Researcher: The binder covers a helix, a patch of strands and the neighbouring loops on a discoidin domain-containing protein from Phocaeicola.

The target sequence is: MLNIPPDTQGKQNPKAIENILTLARQLGIENGKPFPKELKKPQSLITDATAEATSIYKNDTLHYGPSYAVDNDVSTSWMSADSLASMTVNLRKESKFQEIFLIIGENSITQLSIDKEDNGKWVPVYQSGVIPKQRGESFMGYGTISCKLDEPISAQRLQIRILQSNGKPSIYSVRLK

The starting design, a three-helix minibinder, is: DRYELLKEIDSLKQAMKEGKLTLEQAQQLFAIHFEEEVKKQGGKVEHKDELLEFFLDDLENYYEKNVKQ

Predicted starting complex, target first:
Amino acid sequence: MLNIPPDTQGKQNPKAIENILTLARQLGIENGKPFPKELKKPQSLITDATAEATSIYKNDTLHYGPSYAVDNDVSTSWMSADSLASMTVNLRKESKFQEIFLIIGENSITQLSIDKEDNGKWVPVYQSGVIPKQRGESFMGYGTISCKLDEPISAQRLQIRILQSNGKPSIYSVRLK
Amino acid sequence: DRYELLKEIDSLKQAMKEGKLTLEQAQQLFAIHFEEEVKKQGGKVEHKDELLEFFLDDLENYYEKNVKQ
């Protein structure tokens, strides 16, 4: 018996909802088992940011615009038409962080650099190398890039430049830690 | 199956919208299934904590916009 009914136009089949609720009851009722370790509040989500990009797939900002890299929706991304492109992130306020973490389309970006804006100039803060294809990184179709900085920086604007890509680069989420 | 987790997100969102799950319950249930999927892949999901956080944030974002009003 199939447990997953078709999803039509964003509505869930009532049976799919009952199946999930039944599973939750089974896990709660049958579980003398410990739950997973306590969930932490997210510490890396940026809010009220804007973004712009040098290239948007099909010039279709409505479906692939750079705002989707900062809206934290698992189903939307900026997608570039060009394999060499950049995206600028404008934070609501100057923020301090030591890691820029990217959730990307699987293997879609294989080399990048990041600058911060300082006194009207772009100043380099990170250079990747060639990012190797990761085994197992096709978890749900997402890839990850951890851009760890040698020291914390403060910035309000960042520019992510894609230097090498596989097909059309895409970014689902930019996170700061 | 990892595509099942993506479909589960939509079901959890609808259950929250219908008042059948709290945000915390939805996040806990997703986290359980996420960890089971990680185990199926031999625990070799790079940056799994950050990926989990991404999905938990998506659930919270939906709740704030569509359930809390």

Modeller: Every structure and outcome here is a computed prediction, with no assay behind it. Each variant is compared with the baseline, the best design so far.

Researcher: If the binder takes Arg2 to Tyr, Phe34 to Tyr and His47 to Val, would binding suffer? Arg2 touches target Met140, Phe34 touches target Phe139, and His47 rests on target Phe101 and Thr144, hydrogen-bonding to the latter.

Modeller: Yes, predicted binding suffers badly. Both tyrosines touch target Phe139, but Val47 has no stable contact. Valine may be too short to reach the strands, though the substitutions aren't separated.

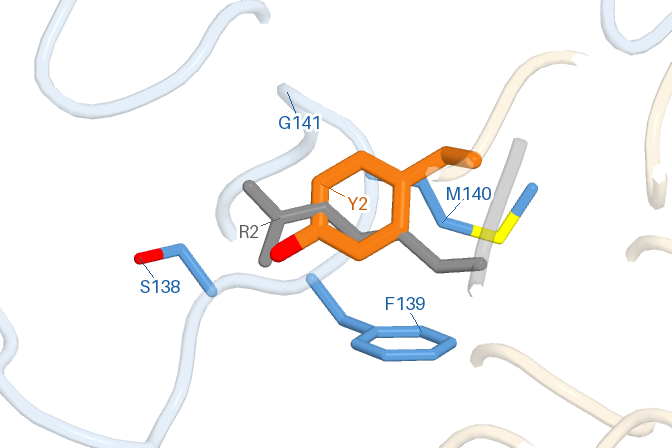
Arg2 to Tyr near target Phe139 and Met140, with the old side chain gray, the new one orange and target residues blue. The close-ups each come from a single predicted structure, whose polar contacts are dashed; the text counts only contacts that most of the models share.

Researcher: After Glu8 to Asp, Asp10 to Leu and Leu51 to Arg, how well does it bind? Glu8 and Asp10 only graze the target, while Leu51 packs against target Ile103 and Thr144.

Modeller: Probably far less well, and no reliable bound arrangement emerges. I suspect Arg51, which brings a charge to a largely nonpolar patch.

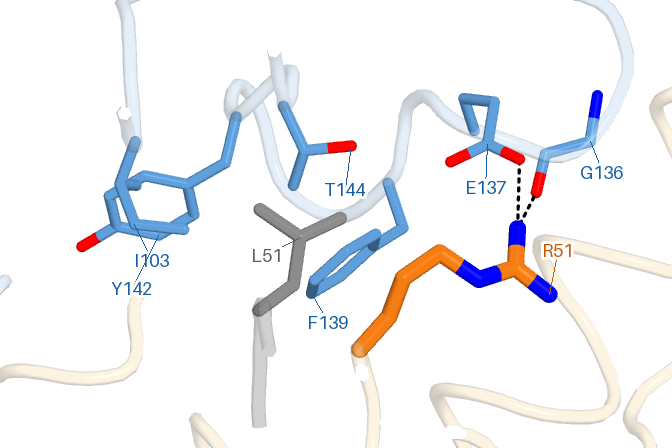
Leu51 to Arg near target Ile103, Tyr142 and Thr144.

Researcher: Is combining His47 to Gln, Glu50 to Gln and Phe54 to Leu favourable or unfavourable? His47 and Glu50 touch target Phe101, Glu50 forms a salt bridge with target Lys177, and Phe54 nestles among target Val74, Ile103 and Tyr142.

Modeller: Strongly unfavourable in the prediction, with the binder's placement uncertain. Two rings and a charge pair go at once, and any of those losses could matter.

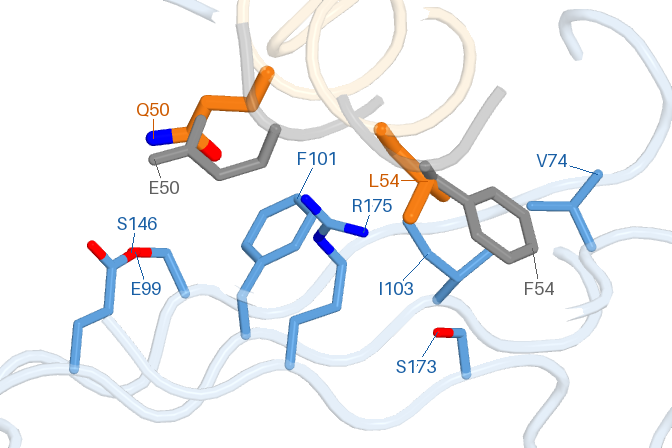
Phe54 to Leu and Glu50 to Gln near target Phe101, Ile103 and Arg175.

Researcher: Would ordering Arg2 to Lys with Asp10 to Phe give me a better binder? Arg2 lies against target Met140, and Asp10 brushes target Gln12.

Modeller: No, an equivalent one is expected, so the baseline stays. Phe10 reaches target Ile4, Pro6 and Gln9, while Lys2 loses its hold and binder His47 loses its hydrogen bond. These changes may cancel, or each may count for little.

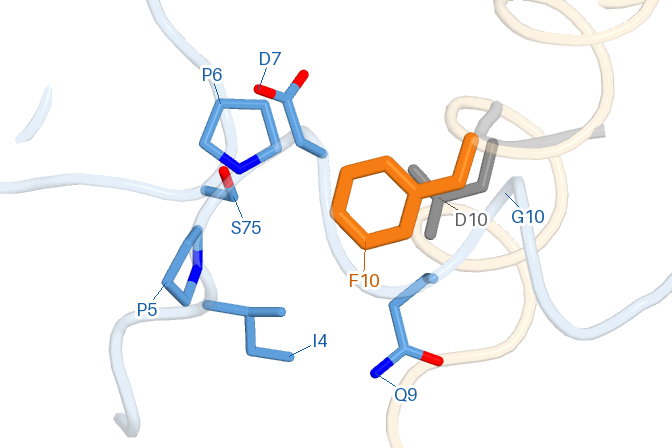
Asp10 to Phe near target Ile4, Pro6 and Gln9.

Researcher: Does Arg2 to Gln with Glu46 to Lys bind more tightly than the baseline? Arg2 contacts target Met140, and Glu46 hydrogen-bonds to target Gln134.

Modeller: Yes, more tightly by prediction, and this becomes the baseline. Gln2 packs against target Phe139 and Met140 and hydrogen-bonds to the Met140 backbone. Lys46 touches target Gln134 and Glu137, making a backbone-to-backbone hydrogen bond with the latter. Either substitution could help secure this loop, and lysine may suit the acidic neighbour.

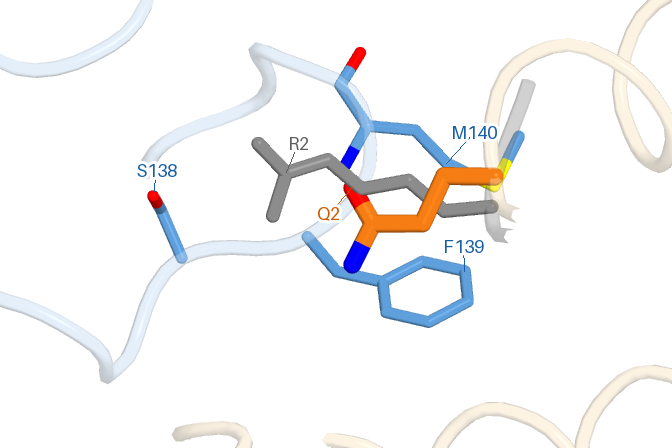
Arg2 to Gln near target Ser138, Phe139 and Met140.

Researcher: Would Gln14 to Leu with Glu53 to Gln be worth keeping? Gln14 touches target Gln12 and Ile17. Glu53 touches target Pro42, hydrogen-bonds to Ser44 and pairs with Arg175.

Modeller: Not especially; computed binding barely changes. Leu14 retains target Ile17, while Gln53 only skims the surface. Glu53's polar contacts seem dispensable, perhaps because water can replace them.

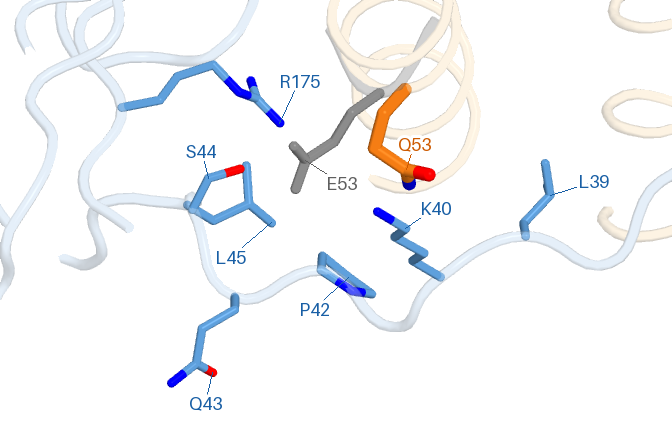
Glu53 to Gln near target Pro42, Ser44 and Arg175.

Researcher: Would binding suffer with Gln27 to Glu and Phe54 to Ile? Gln27 grazes target Leu39 and Lys41, and Phe54 sits among target Asp73, Val74, Ile103, Tyr142, Ser173 and Arg175.

Modeller: Yes, it is predicted to suffer. Glu27 meets target Phe35. Ile54 touches target Phe101, Ile103 and Arg175 but leaves the rest of the pocket, which a smaller, branched side chain probably cannot span.

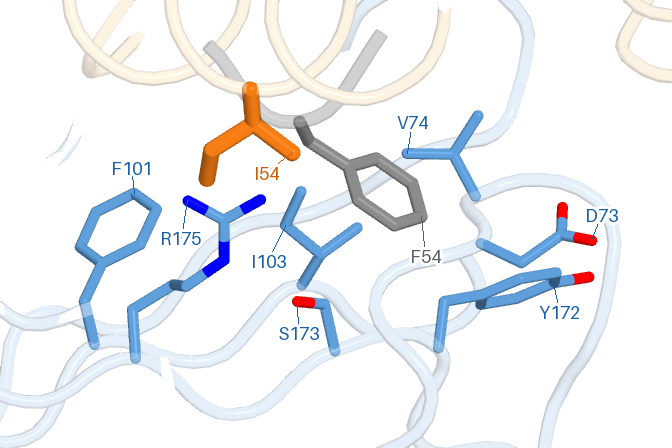
Phe54 to Ile near target Val74, Phe101, Ile103 and Arg175.

Researcher: How well does it bind after Asp10 to Ser, Asp49 to Glu and Asp58 to Glu? The first two hardly touch the target. Asp58 packs against target Val74 and hydrogen-bonds to its backbone, close to the like-charged target Asp73.

Modeller: Probably less well. Glu58 keeps the same contacts, Ser10 remains marginal and Glu49 has no lasting partner. Binder Glu53 loses its polar contacts, but that was tolerated earlier, so the decline lacks a clear explanation.

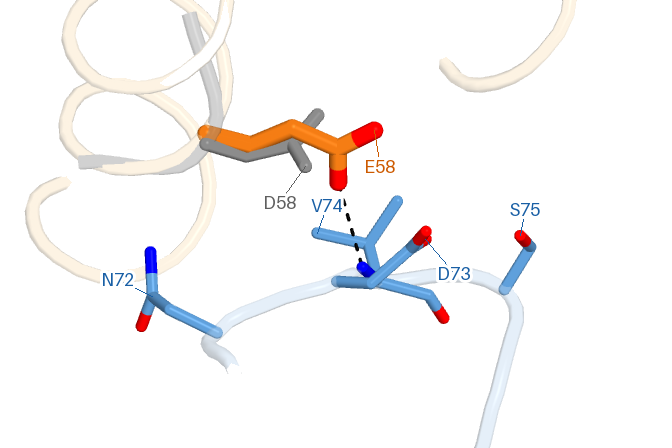
Asp58 to Glu near target Asp73 and Val74.

Researcher: Is Phe34 to Tyr with Phe54 to Tyr favourable or unfavourable? Phe34 leans on target Phe139, and Phe54 occupies the pocket by target Val74 and Ile103.

Modeller: Neither; it looks neutral in the prediction, and isn't carried forward. Tyr34 keeps its partner. Tyr54 preserves most of the packing and hydrogen-bonds to the backbone of target Asp73. The ring seems to matter more than the hydroxyl.

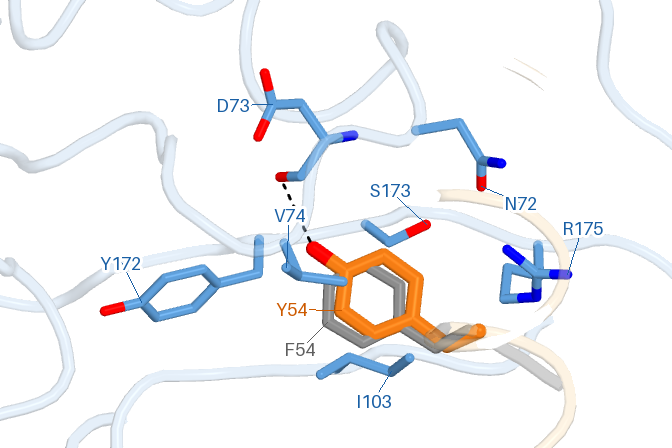
Phe54 to Tyr near target Asp73, Val74 and Ile103.

Researcher: Would ordering Asp57 to Phe with Asp58 to Thr give me a better binder? Asp57 touches target Leu45 and pairs with Arg175, while Asp58 holds target Val74 beside Asp73.

Modeller: No, the modelled binding is equivalent. Phe57 packs against target Pro42 and Asn72, and Thr58 hydrogen-bonds to the backbone of target Asn72 and Val74. Those contacts and relief of charge repulsion may offset the lost salt bridge.

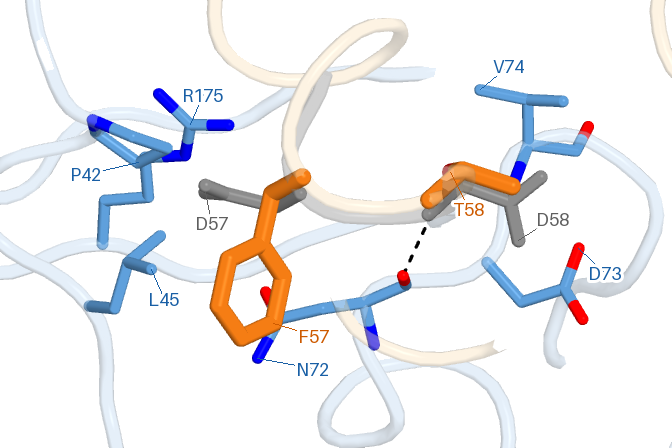
Asp58 to Thr and Asp57 to Phe near target Pro42, Asn72, Val74 and Arg175.

Researcher: Does Leu51 to Glu with Leu56 to Glu bind more tightly? Leu51 rests on target Ile103 and Thr144, and Leu56 just reaches target Leu39 and Lys41.

Modeller: No, far less tightly by prediction, with no dependable placement. Variants with either charge at position 51 fare badly, suggesting a need for a nonpolar side chain, although both carry other substitutions.

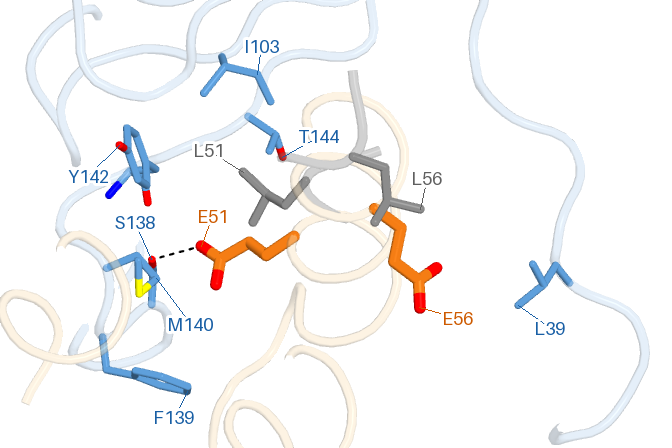
Leu51 to Glu and Leu56 to Glu near target Leu39, Ile103 and Thr144.

Researcher: Would Glu8 to Asp, Leu29 to Ile and Glu53 to Asn be worth keeping together? Glu8 touches target Ile20, Leu29 touches target Ile20, Leu23 and Ile29, and Glu53 bonds with target Ser44 and Arg175.

Modeller: Not especially; expected binding barely moves. Asp8 draws back, binder Ile29 packs against target Leu23 and Ala24, and Asn53 touches target Lys41 and Pro42. The target helix apparently accepts either nonpolar shape, and Glu53's charge again looks optional.

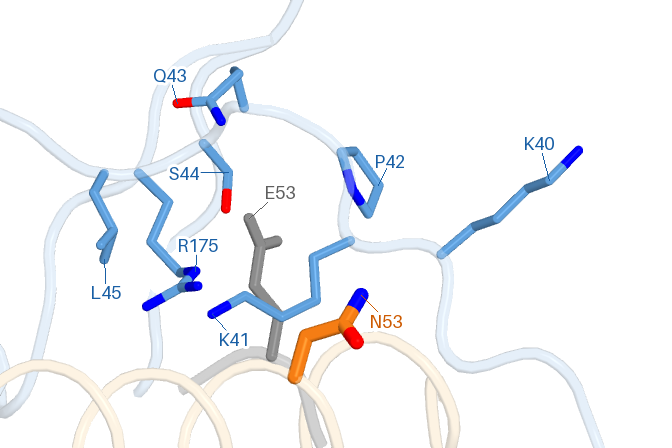
Glu53 to Asn near target Lys41, Pro42, Ser44 and Arg175.

Researcher: Would binding suffer with Gln25 to Tyr, Gln28 to Leu and His47 to Met? Gln25 touches target Glu30, Gln28 touches target Phe35 and Leu39, and His47 holds target Phe101 and Thr144.

Modeller: Yes, severely, according to the prediction. Yet Tyr25 spreads along the target loop from Ile29 to Pro36, Leu28 retains target Phe35, and Met47 still packs against the strands, though without the hydrogen bond. The contacts don't account for so large a drop. Each variant replacing His47 fares badly, hinting that its polar ring fits particularly well.

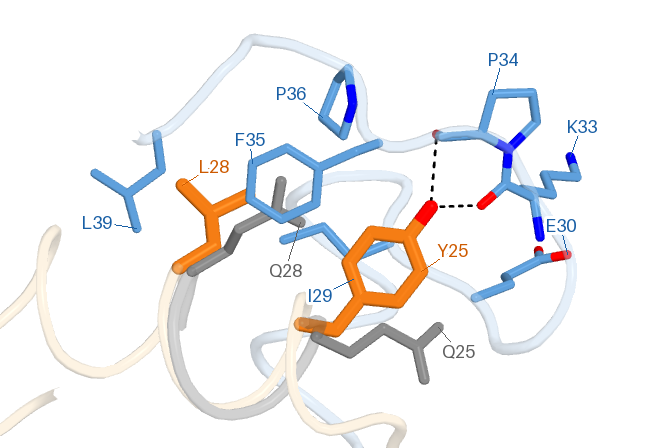
Gln25 to Tyr and Gln28 to Leu near target Ile29, Glu30, Phe35 and Leu39.

Researcher: After Lys13 to Arg, Glu37 to Gln and Gln41 to His, how well does it bind? Lys13 has no regular partner, Glu37 touches target Phe139, and Gln41 hydrogen-bonds to the backbone of target Ser138.

Modeller: Probably better than before, making this the baseline. Arg13 forms a salt bridge with target Asp73. Gln37 eases away from target Phe139, while binder His41 and Val38 pack against it. The charge pair and the ring contact could both contribute.

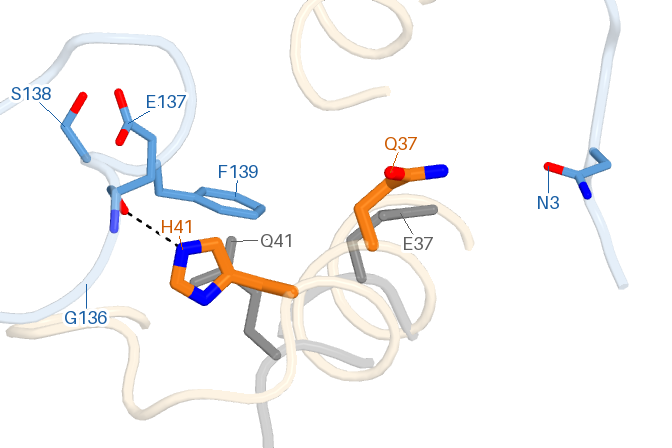
Gln41 to His and Glu37 to Gln near target Ser138 and Phe139.

Researcher: Is combining Leu12 to Met, Asp57 to Ser and Asp58 to Trp favourable or unfavourable? Leu12 touches target Ile20, Asp57 pairs with target Arg175, and Asp58 holds target Val74 and its backbone.

Modeller: The prediction is strongly unfavourable. Met12 loses contact, Ser57 only grazes the target, and Trp58 packs against target Asp73 and Val74 without the hydrogen bond. Binder Arg13 also loses its salt bridge. Since replacing Asp57 was tolerated before, Trp58's bulk or the loss of Leu12 seems the likelier cause.

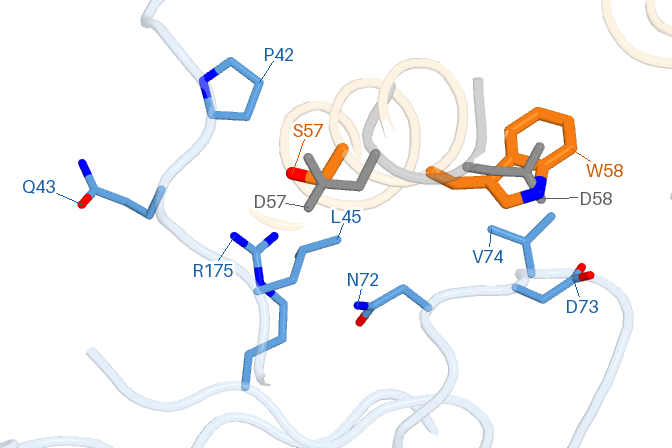
Asp58 to Trp and Asp57 to Ser near target Asp73, Val74 and Arg175.

Researcher: Would ordering Ser11 to Asp, Phe55 to Tyr and Asn66 to Tyr give me a better binder? Ser11 skims the target helix, Phe55 packs against target Val74, Met140 and Tyr142, and Asn66 makes no consistent contact.

Modeller: No, a predicted equal, so the baseline stands. Asp11 touches target Ile20, and Tyr66 finds no partner. Tyr55 loses target Met140 but keeps Val74 and Tyr142, so the ring probably does much the same job.

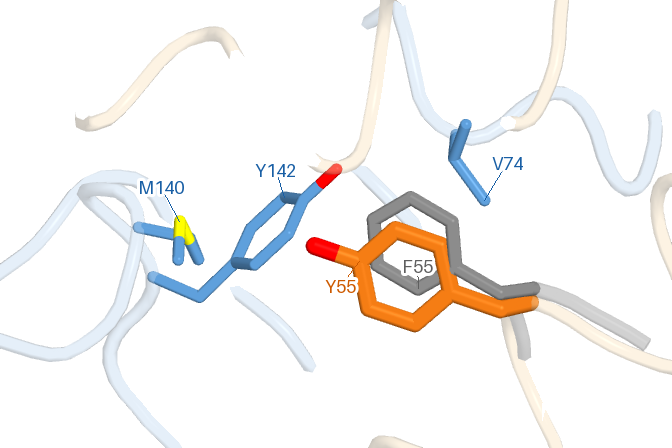
Phe55 to Tyr near target Val74, Met140 and Tyr142.

Researcher: Which design comes out best overall?

Modeller: The one carrying Arg2 to Gln, Lys13 to Arg, Glu37 to Gln, Gln41 to His and Glu46 to Lys. It is predicted to bind far better than the start, with a confidently modelled interface.

Its sequence is: DQYELLKEIDSLRQAMKEGKLTLEQAQQLFAIHFEEQVKKHGGKVKHKDELLEFFLDDLENYYEKNVKQ

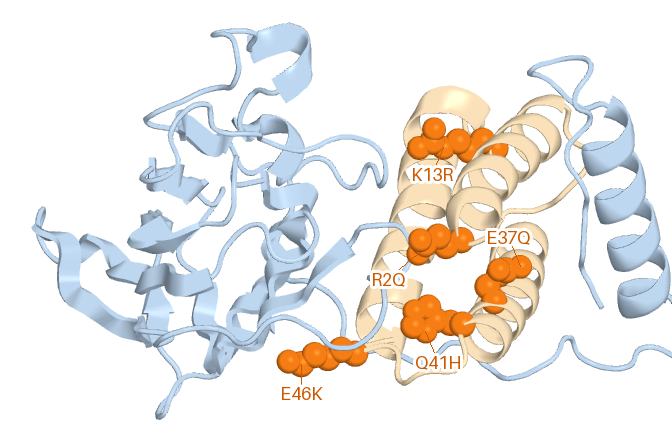
The whole final complex, with the target pale blue, the binder pale orange and side chains that differ from the start as orange spheres.

Researcher: What does this target want from a binder?

Modeller: Because substitutions come in groups, single positions are inferences. The predictions favour a nonpolar core on the binder's third helix, with Leu51 and aromatic rings at 54 and 55 covering target Val74, Ile103 and Tyr142. Beside it they favour His47 on target Phe101 and Thr144, with Glu50 paired to target Lys177.

Around target Phe139 and Met140, the preferred design uses binder Gln2 for a backbone hydrogen bond and Leu5, Phe34, Val38 and His41 for packing, with Lys46 nearby. Binder Arg13 complements target Asp73, while nonpolar side chains at 12, 29 and 32 cover the target helix. Positions 53 and 57 look more forgiving, and 58 appears to suit a small hydrogen-bonding residue.

The predictions argue against charge at 51, smaller aliphatic residues at 54, bulk at 58 and replacing His47.